Engineer: How does a nanobody get a grip on a site made of short stretches of strand and loop, where hydrophobic side chains lie among polar groups that water can already satisfy? The target is the cellulose-binding Sde182 C-terminal domain-containing protein from Algoriphagus boritolerans, possibly just one domain of it.

Target sequence: MDWNVADSYDKANHNPIAVLNGNEGKAWASAKIKEGEEVVLSSKGSKDPDGDQIQVKWWVYREAGNFIGNLELFNPYGEEVKFQMPKLESGQSLHVILEVRDSGTPSLTTYRRIVLTNP

Starting nanobody: QVQLQESGGGLVQAGGSLRLSCAASGTYVLIYSDGWYRQAPGKEREFVATIDNDGSTKYADSVKGRFTISRDNAKNTVYLQMNSLKPEDTAVYYCAVRTGSSDRNSYWGQGTQVTVSS

Backbone model:
Amino acid sequence: MDWNVADSYDKANHNPIAVLNGNEGKAWASAKIKEGEEVVLSSKGSKDPDGDQIQVKWWVYREAGNFIGNLELFNPYGEEVKFQMPKLESGQSLHVILEVRDSGTPSLTTYRRIVLTNP
Amino acid sequence: QVQLQESGGGLVQAGGSLRLSCAASGTYVLIYSDGWYRQAPGKEREFVATIDNDGSTKYADSVKGRFTISRDNAKNTVYLQMNSLKPEDTAVYYCAVRTGSSDRNSYWGQGTQVTVSS
Repeated sequence: MDWNVADSYDKANHNPIAVLNGNEGKAWASAKIKEGEEVVLSSKGSKDPDGDQIQVKWWVYREAGNFIGNLELFNPYGEEVKFQMPKLESGQSLHVILEVRDSGTPSLTTYRRIVLTNP
Repeated sequence: QVQLQESGGGLVQAGGSLRLSCAASGTYVLIYSDGWYRQAPGKEREFVATIDNDGSTKYADSVKGRFTISRDNAKNTVYLQMNSLKPEDTAVYYCAVRTGSSDRNSYWGQGTQVTVSS
């Protein structure tokens, strides 16, 4: 079923582009942020190459980093998410996910990961 | 703004080992990639190694098999393990990071001296 791979590829719905603070790459991001500082992350510029509408969701990936504390994300479905940087114990990290989902058929999703630690 | 602080340099005999560290700090600036570069006296700064936050690595041919770049995600610190050191590895080693939409390194450390005696 590979005889027409190029034609099939050109017609396929493409994954949305998840832009994280202006970066269009696929790399995870990281930062050291003091406990209590406000973190603002932006998906501005995120888009679907096929012109489909996109939906944005920010969430905490608790399966990584051993962070077990409470964290409230403000505007978790919007273009900008905000939260107060929590206190992290030694060895802990906070993993925040940017999820960008298109409305294509099939619906496709792109993720970016942000790994945060205290200084 | 990002501050980068290298440590772990020093004087070592050929065949020995050193481990360099690069700690990044700064107000709310995302880092997408970390790298090590070096500059020997009278030469241009040259690429040594890079690591992306997902663990993907790249090395200059002159150091492959001898140097290993790694990251401690909990500490947001990048290391360069340098084994089987040679006198030609003598240089000031710099860490650098990419923080924006550009593919160019955005911030550089002040460097740490590595001297390999024969």

Analyst: In general, it has to bury nonpolar surface while replacing the hydrogen bonds lost with the water. These binders have never been made or assayed, so every structure and outcome is a prediction. Numbering is sequential along each chain, not by an antibody scheme. Each mutant is built on and compared with the baseline, the best design so far.

Engineer: What does Tyr28 to Ser do in the binder's CDR1?

Analyst: Predicted affinity is about the same, so the baseline stays. The tyrosine rests against target Ile33, whereas serine only grazes target Lys32, Ile33 and Glu37. The ring apparently adds little in this setting.

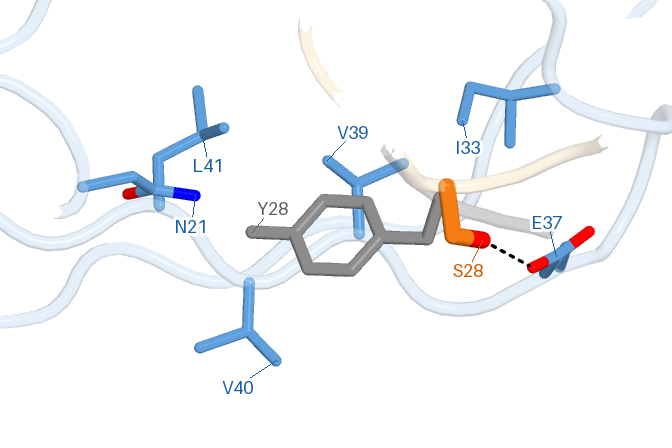
Tyr28 to Ser, with the old side chain gray, the new one orange, and target residues including Ile33 and Glu37 blue. These views use one predicted model apiece and draw its polar contacts as dashes; the text goes by what most predictions agree on, which may be fewer bonds.

Engineer: And Ile31 to Met, in the same loop?

Analyst: The mutant ranks worse. Binder Ile31 makes a backbone-to-backbone hydrogen bond with target Ser30, and with methionine no reliable binding pose emerges. Methionine has the same backbone groups, so isoleucine's branched shape, which favors an extended chain, may help position them.

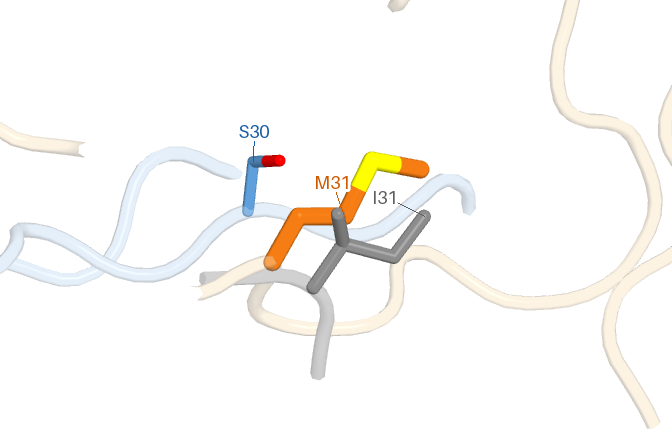
Ile31 to Met, overlaid on the baseline pose beside target Ser30.

Engineer: What about Tyr28 to Ser together with Ile31 to Gln?

Analyst: The modelled interaction gets weaker. The binder's placement becomes uncertain, leaving the backbone bond to target Ser30 in doubt. Since the serine edit alone is neutral, glutamine is the likelier cause.

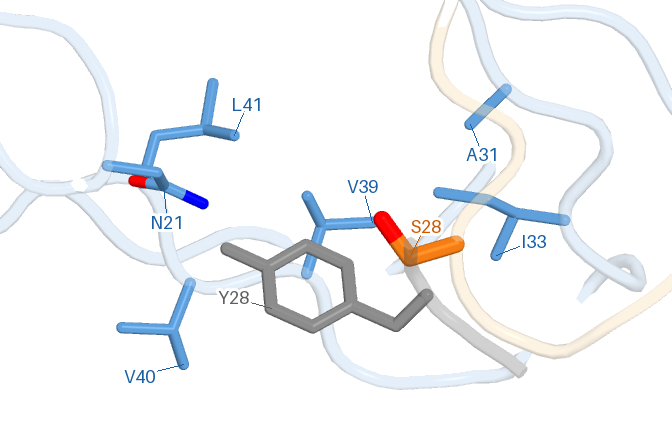
Tyr28 to Ser, overlaid on the baseline pose near target Ala31 and Ile33.

Engineer: In CDR2, how does Asp54 to Gly fare?

Analyst: Predicted affinity is lower. The aspartate lies against target Trp28, and the glycine mutant has no dependable pose. Removing the side chain probably costs that contact and may also loosen the loop.

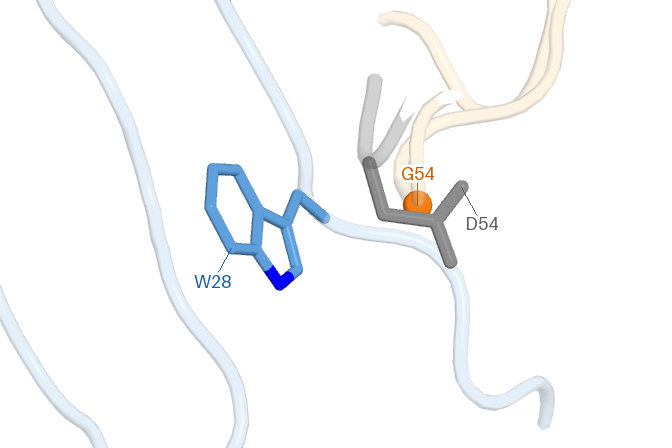
Asp54 to Gly, superimposed on the baseline pose beside target Trp28.

Engineer: Suppose Tyr28 to Leu is paired with Asp54 to Ile?

Analyst: That pair ranks worse. The original residues touch target Ile33 and Trp28 respectively. Hydrophobic replacements might seem to suit such partners, yet the mutant cannot be placed with confidence. Neither edit appears alone, so I cannot separate their effects.

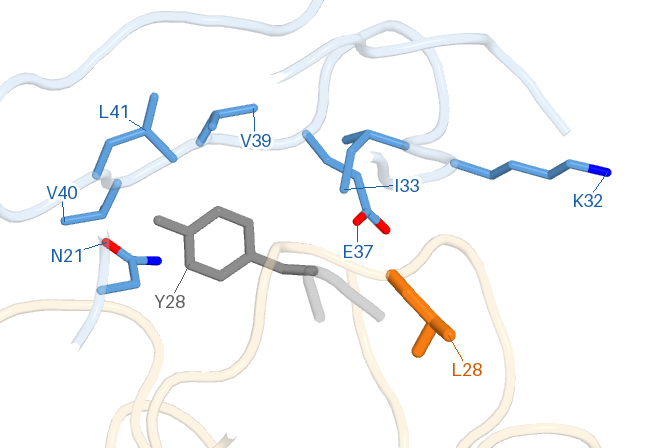
Tyr28 to Leu, with target Lys32, Ile33 and Glu37.

Engineer: Back in CDR1, what comes of Tyr32 to Pro?

Analyst: The modelled interface deteriorates. The tyrosine hydrogen-bonds to the backbone of target Leu20 and sits against target Asn23 and Ala29. Proline lacks the aromatic ring and restricts the backbone, either of which could explain why the pose becomes uncertain.

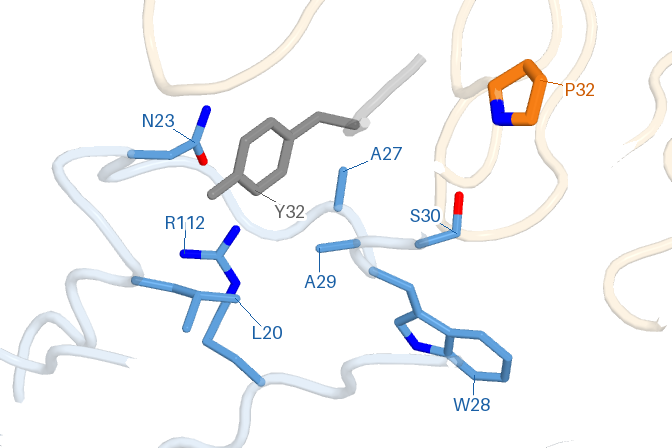
Tyr32 to Pro, overlaid on the baseline pose near target Leu20, Asn23 and Ala29.

Engineer: And Asn53 to Ser in CDR2, with Ser101 to Ala in CDR3?

Analyst: Predicted affinity is lower, with no trustworthy pose. Binder Asn53 leans on target Trp28 and hydrogen-bonds to its backbone, while binder Ser101 only brushes target Gly22 and Asn23. Serine may be too short to replace the asparagine's bond, though the alanine could contribute too.

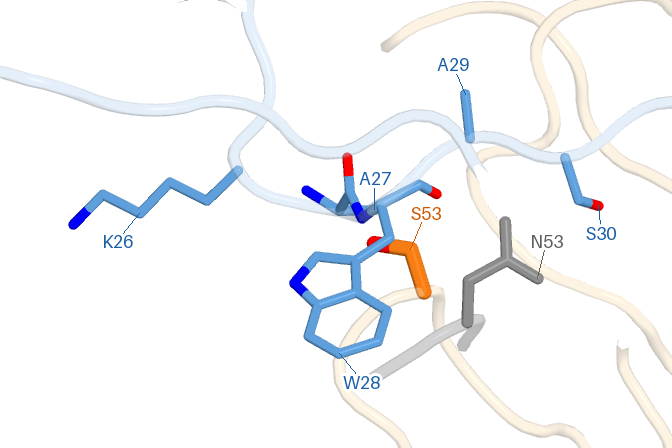
Asn53 to Ser, superimposed on the baseline pose near target Ala27, Trp28 and Ala29.

Engineer: What happens with Gly26 to Val, at the start of CDR1?

Analyst: It ranks better and becomes the baseline. Valine, like glycine, scarcely reaches target Lys32, and the gains lie elsewhere. Binder Tyr28 adds a backbone-to-backbone hydrogen bond with target Lys32 and a contact with target Glu37, while binder Ser101 settles against target Gly22. The less flexible valine plausibly steers CDR1 into a shape that pairs with the target strand.

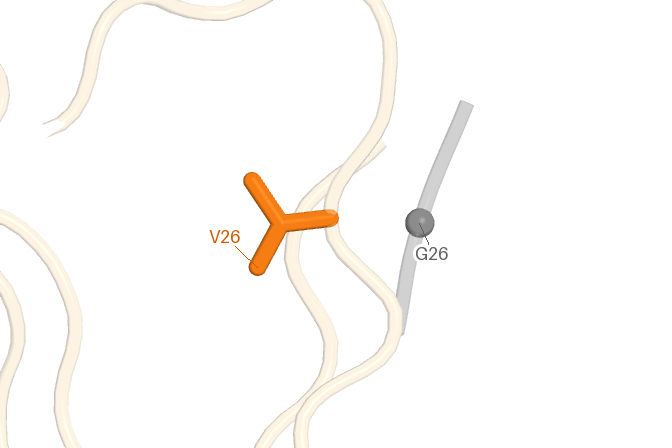
Gly26 to Val, with the earlier binder overlaid on the new pose and no target residue near enough to draw.

Engineer: How about Gly100 to Arg in CDR3?

Analyst: The modelled interaction weakens. The glycine's backbone hydrogen-bonds to target Asn23, and the arginine mutant finds no convincing pose. The loop may need glycine's small size or conformational freedom to offer that bond.

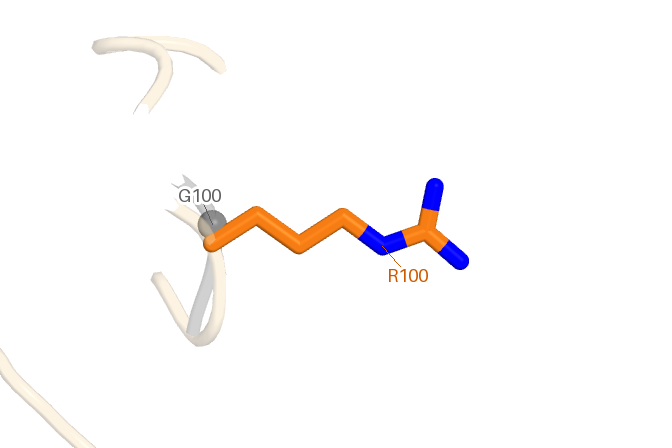
Gly100 to Arg, with no target residue near enough to draw.

Engineer: What if Tyr28 to Ser is combined with Tyr32 to Phe?

Analyst: Predicted affinity is higher, and both edits join Val26 in the baseline. Binder Ser28 keeps the backbone bond to target Lys32 and exchanges the ring's packing against target Ile33 and Glu37 for a hydrogen bond to Glu37. Binder Phe32 still covers target Leu20, Asn23 and Ala29, but loses the bond to Leu20's backbone. Binder Ser101 also loses its packing against target Gly22.

A small hydroxyl side chain suits a carboxylate, and the ring seems to be what matters at binder position 32. Neither edit is isolated on this baseline, however, so the credit belongs to the pair.

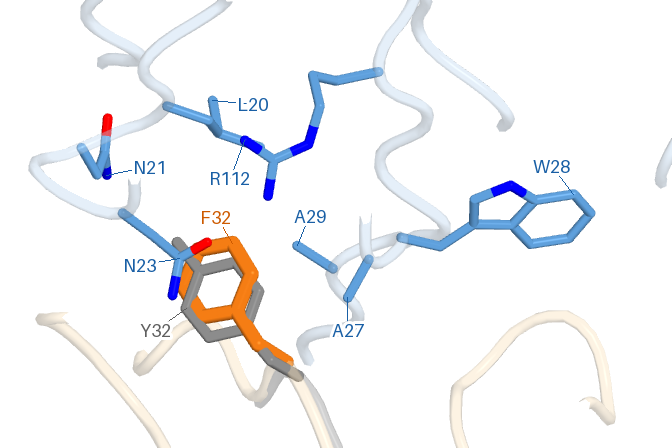
Tyr32 to Phe, with target Leu20, Asn23 and Ala29.

Engineer: And Leu30 to Ser in CDR1, plus Ser102 to Thr in CDR3?

Analyst: This mutant ranks far worse. Binder Leu30 nestles among target Leu20, Asn21, Ala29 and Leu41, whereas binder Ser102 has no consistent contact. With both changed, the pose is unreliable. I suspect the small polar serine on that largely hydrophobic patch, but the pair cannot establish it.

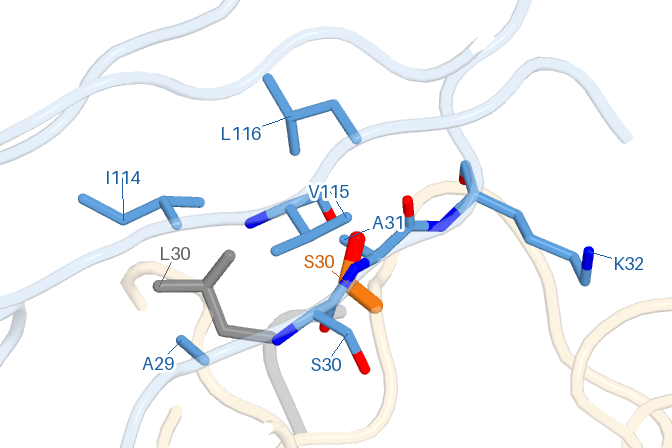
Leu30 to Ser, overlaid on the baseline pose near target Ala29, Ala31 and Ile114.

Engineer: What does Ile31 to Gln do by itself?

Analyst: Predicted affinity is much lower. The baseline's backbone bond to target Ser30 gives way to an uncertain arrangement. Here the loss belongs to glutamine alone, which supports suspecting it in the earlier pair.

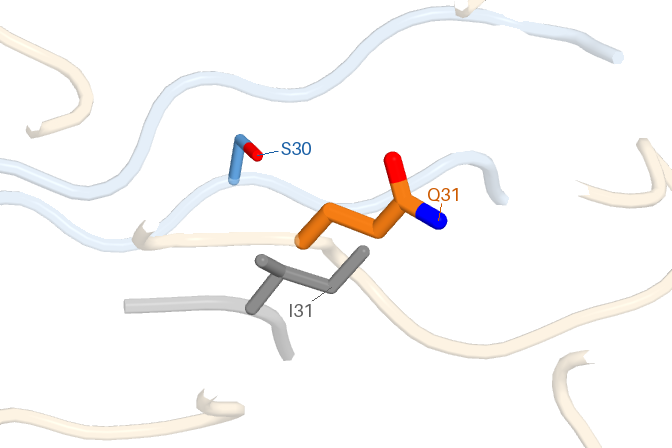
Ile31 to Gln, superimposed on the baseline pose beside target Ser30.

Engineer: And Ile31 to His?

Analyst: The modelled interface deteriorates sharply, and no credible pose preserves the pairing with target Ser30. Histidine offers bulk, but is more polar than isoleucine and lacks its branch at the beta carbon, next to the backbone. Either difference could matter.

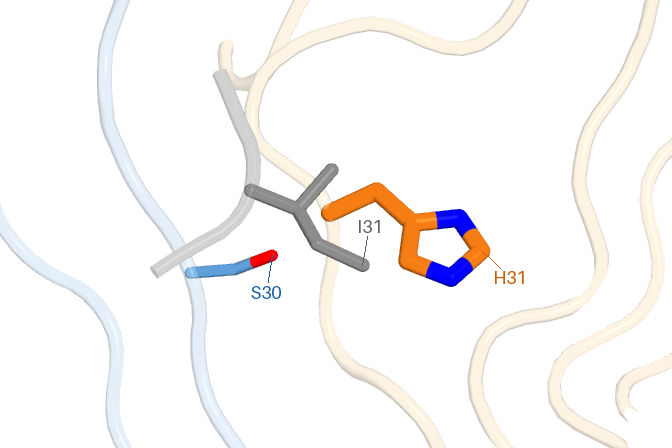
Ile31 to His, overlaid on the baseline pose beside target Ser30.

Engineer: Where does Leu30 to Ala land?

Analyst: It ranks far worse, and its placement is unresolved. Alanine is nonpolar, but a methyl group is unlikely to span target Leu20, Ala29 and Leu41 as leucine does. Taken with the serine mutant, this suggests the patch needs a side chain large enough to fill it.

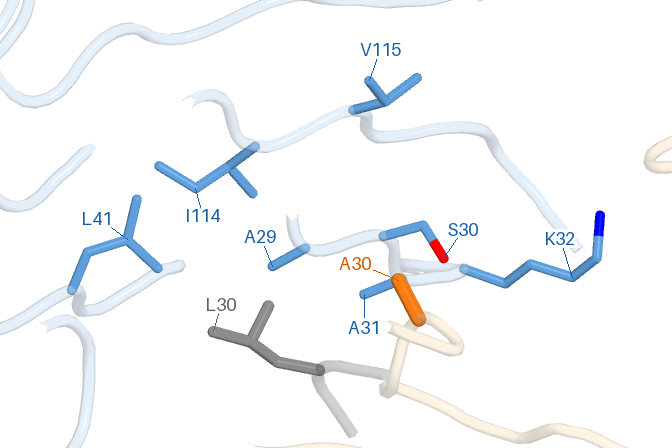
Leu30 to Ala, superimposed on the baseline pose near target Ala29, Leu41 and Ile114.

Engineer: What about Ile31 to Ser?

Analyst: The modelled interaction gets much weaker, again without a settled pose to support the bond to target Ser30. Serine is small, so crowding cannot explain every loss here. Methionine, glutamine, histidine and serine all lack beta branching, which fits a role in shaping the backbone, although the contacts alone do not show it.

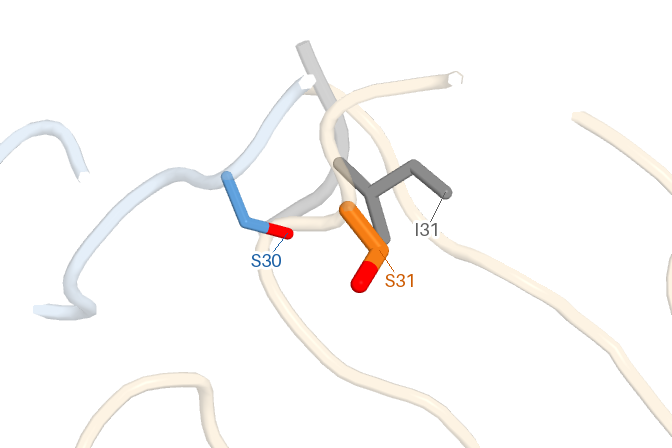
Ile31 to Ser, overlaid on the baseline pose beside target Ser30.

Engineer: How does Ser33 to Ala in CDR1 turn out?

Analyst: The modelled interface improves, and the edit is carried into the baseline. Neither side chain touches the target consistently. In CDR2, though, the backbone of binder Asn53 gains a hydrogen bond to target Trp28, and binder Asp54 gains one too. The effect looks indirect, perhaps through how the two loops sit together.

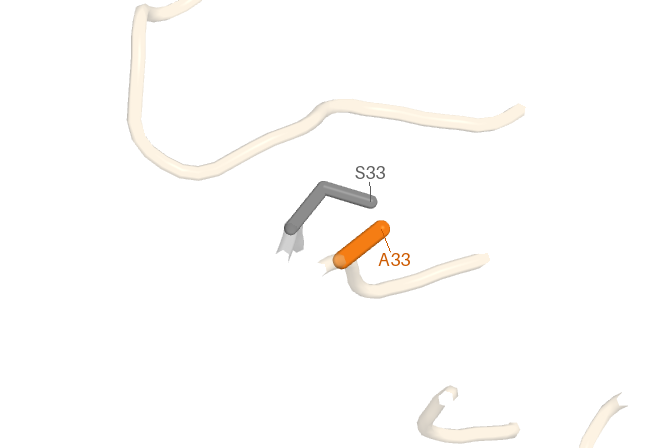
Ser33 to Ala, with no target residue near enough to draw.

Engineer: What is the effect of Asn53 to Trp?

Analyst: Predicted affinity is far lower. The tryptophan contacts target Trp28 and Ser30 and hydrogen-bonds to Ser30. However, both of the asparagine's hydrogen bonds with target Trp28 disappear, as does the one from binder Asp54. The added bulk apparently cannot make up for that polar network.

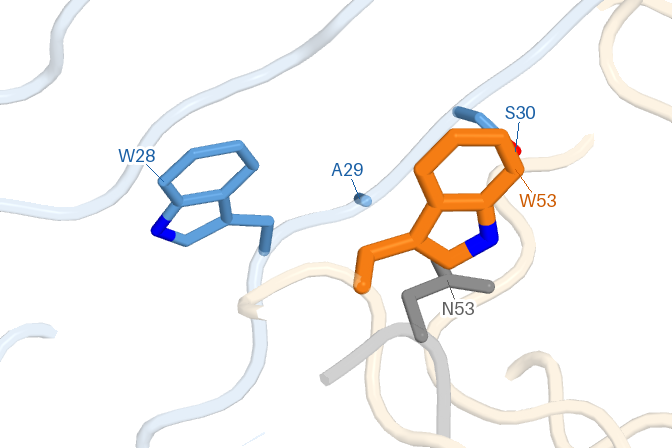
Asn53 to Trp, with target Trp28, Ala29 and Ser30.

Engineer: And Phe32 to Leu?

Analyst: It ranks far worse. The phenylalanine lies across target Leu20, Asn23 and Ala29, while leucine yields no well-defined pose. With tyrosine and phenylalanine both accommodated, and proline and leucine both unfavorable, a broad, flat ring seems more important than hydrophobicity alone.

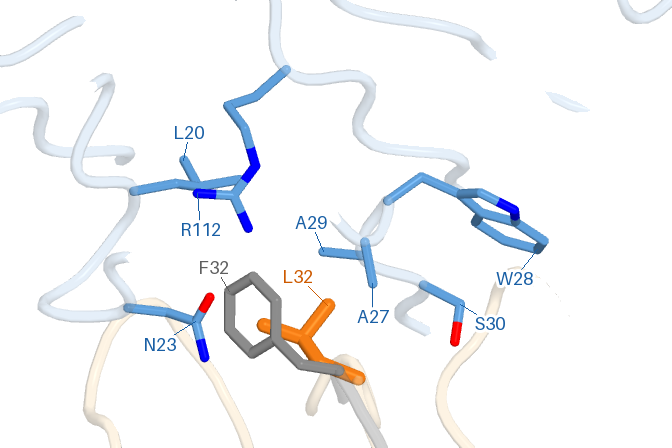
Phe32 to Leu, overlaid on the baseline pose near target Leu20, Asn23 and Ala29.

Engineer: Which design comes out best overall?

Analyst: The one carrying Gly26 to Val, Tyr28 to Ser, Tyr32 to Phe and Ser33 to Ala, all in CDR1. It ranks far better than the start, and its interface is predicted with confidence.

Its sequence: QVQLQESGGGLVQAGGSLRLSCAASVTSVLIFADGWYRQAPGKEREFVATIDNDGSTKYADSVKGRFTISRDNAKNTVYLQMNSLKPEDTAVYYCAVRTGSSDRNSYWGQGTQVTVSS

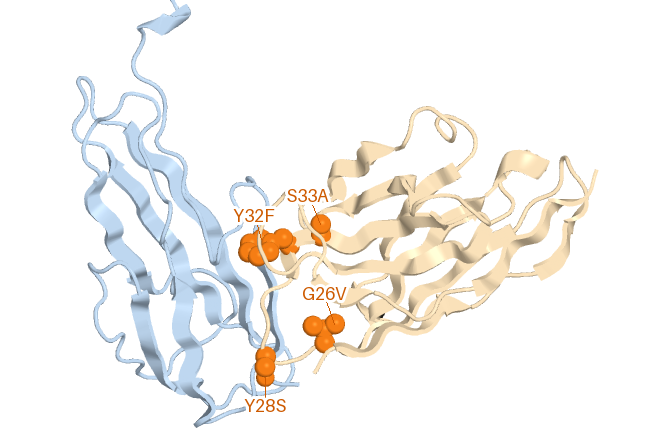
The whole final complex, with the target pale blue, the binder pale orange and the side chains that differ from the start as orange spheres.

Engineer: So what does this target want from a binder?

Analyst: The predictions favor a CDR1 that pairs backbone to backbone with the target strand, binder Ser28 with target Lys32 and binder Ile31 with target Ser30. Around that pairing, they favor a sizeable aliphatic side chain at binder position 30, isoleucine at 31 and an aromatic ring at 32, with 30 and 32 covering the patch around target Leu20 and Ala29. Binder position 28 can be small and polar, offering a hydrogen bond to target Glu37.

In the other loops, they favor binder Asn53 and Asp54 hydrogen-bonding with target Trp28, and binder Gly100 presenting its backbone to target Asn23. Binder Thr27 and Asp52 also touch target Pro119 and Ala27 respectively, though no edit probes them. Binder Val26 and Ala33 appear to help indirectly, so positions flanking the contacts deserve attention.

The predictions argue against shrinking binder Leu30, replacing Ile31 with a residue lacking its beta branch, removing the ring at 32, stripping the side chain from 54, or putting bulky residues at 53 or 100.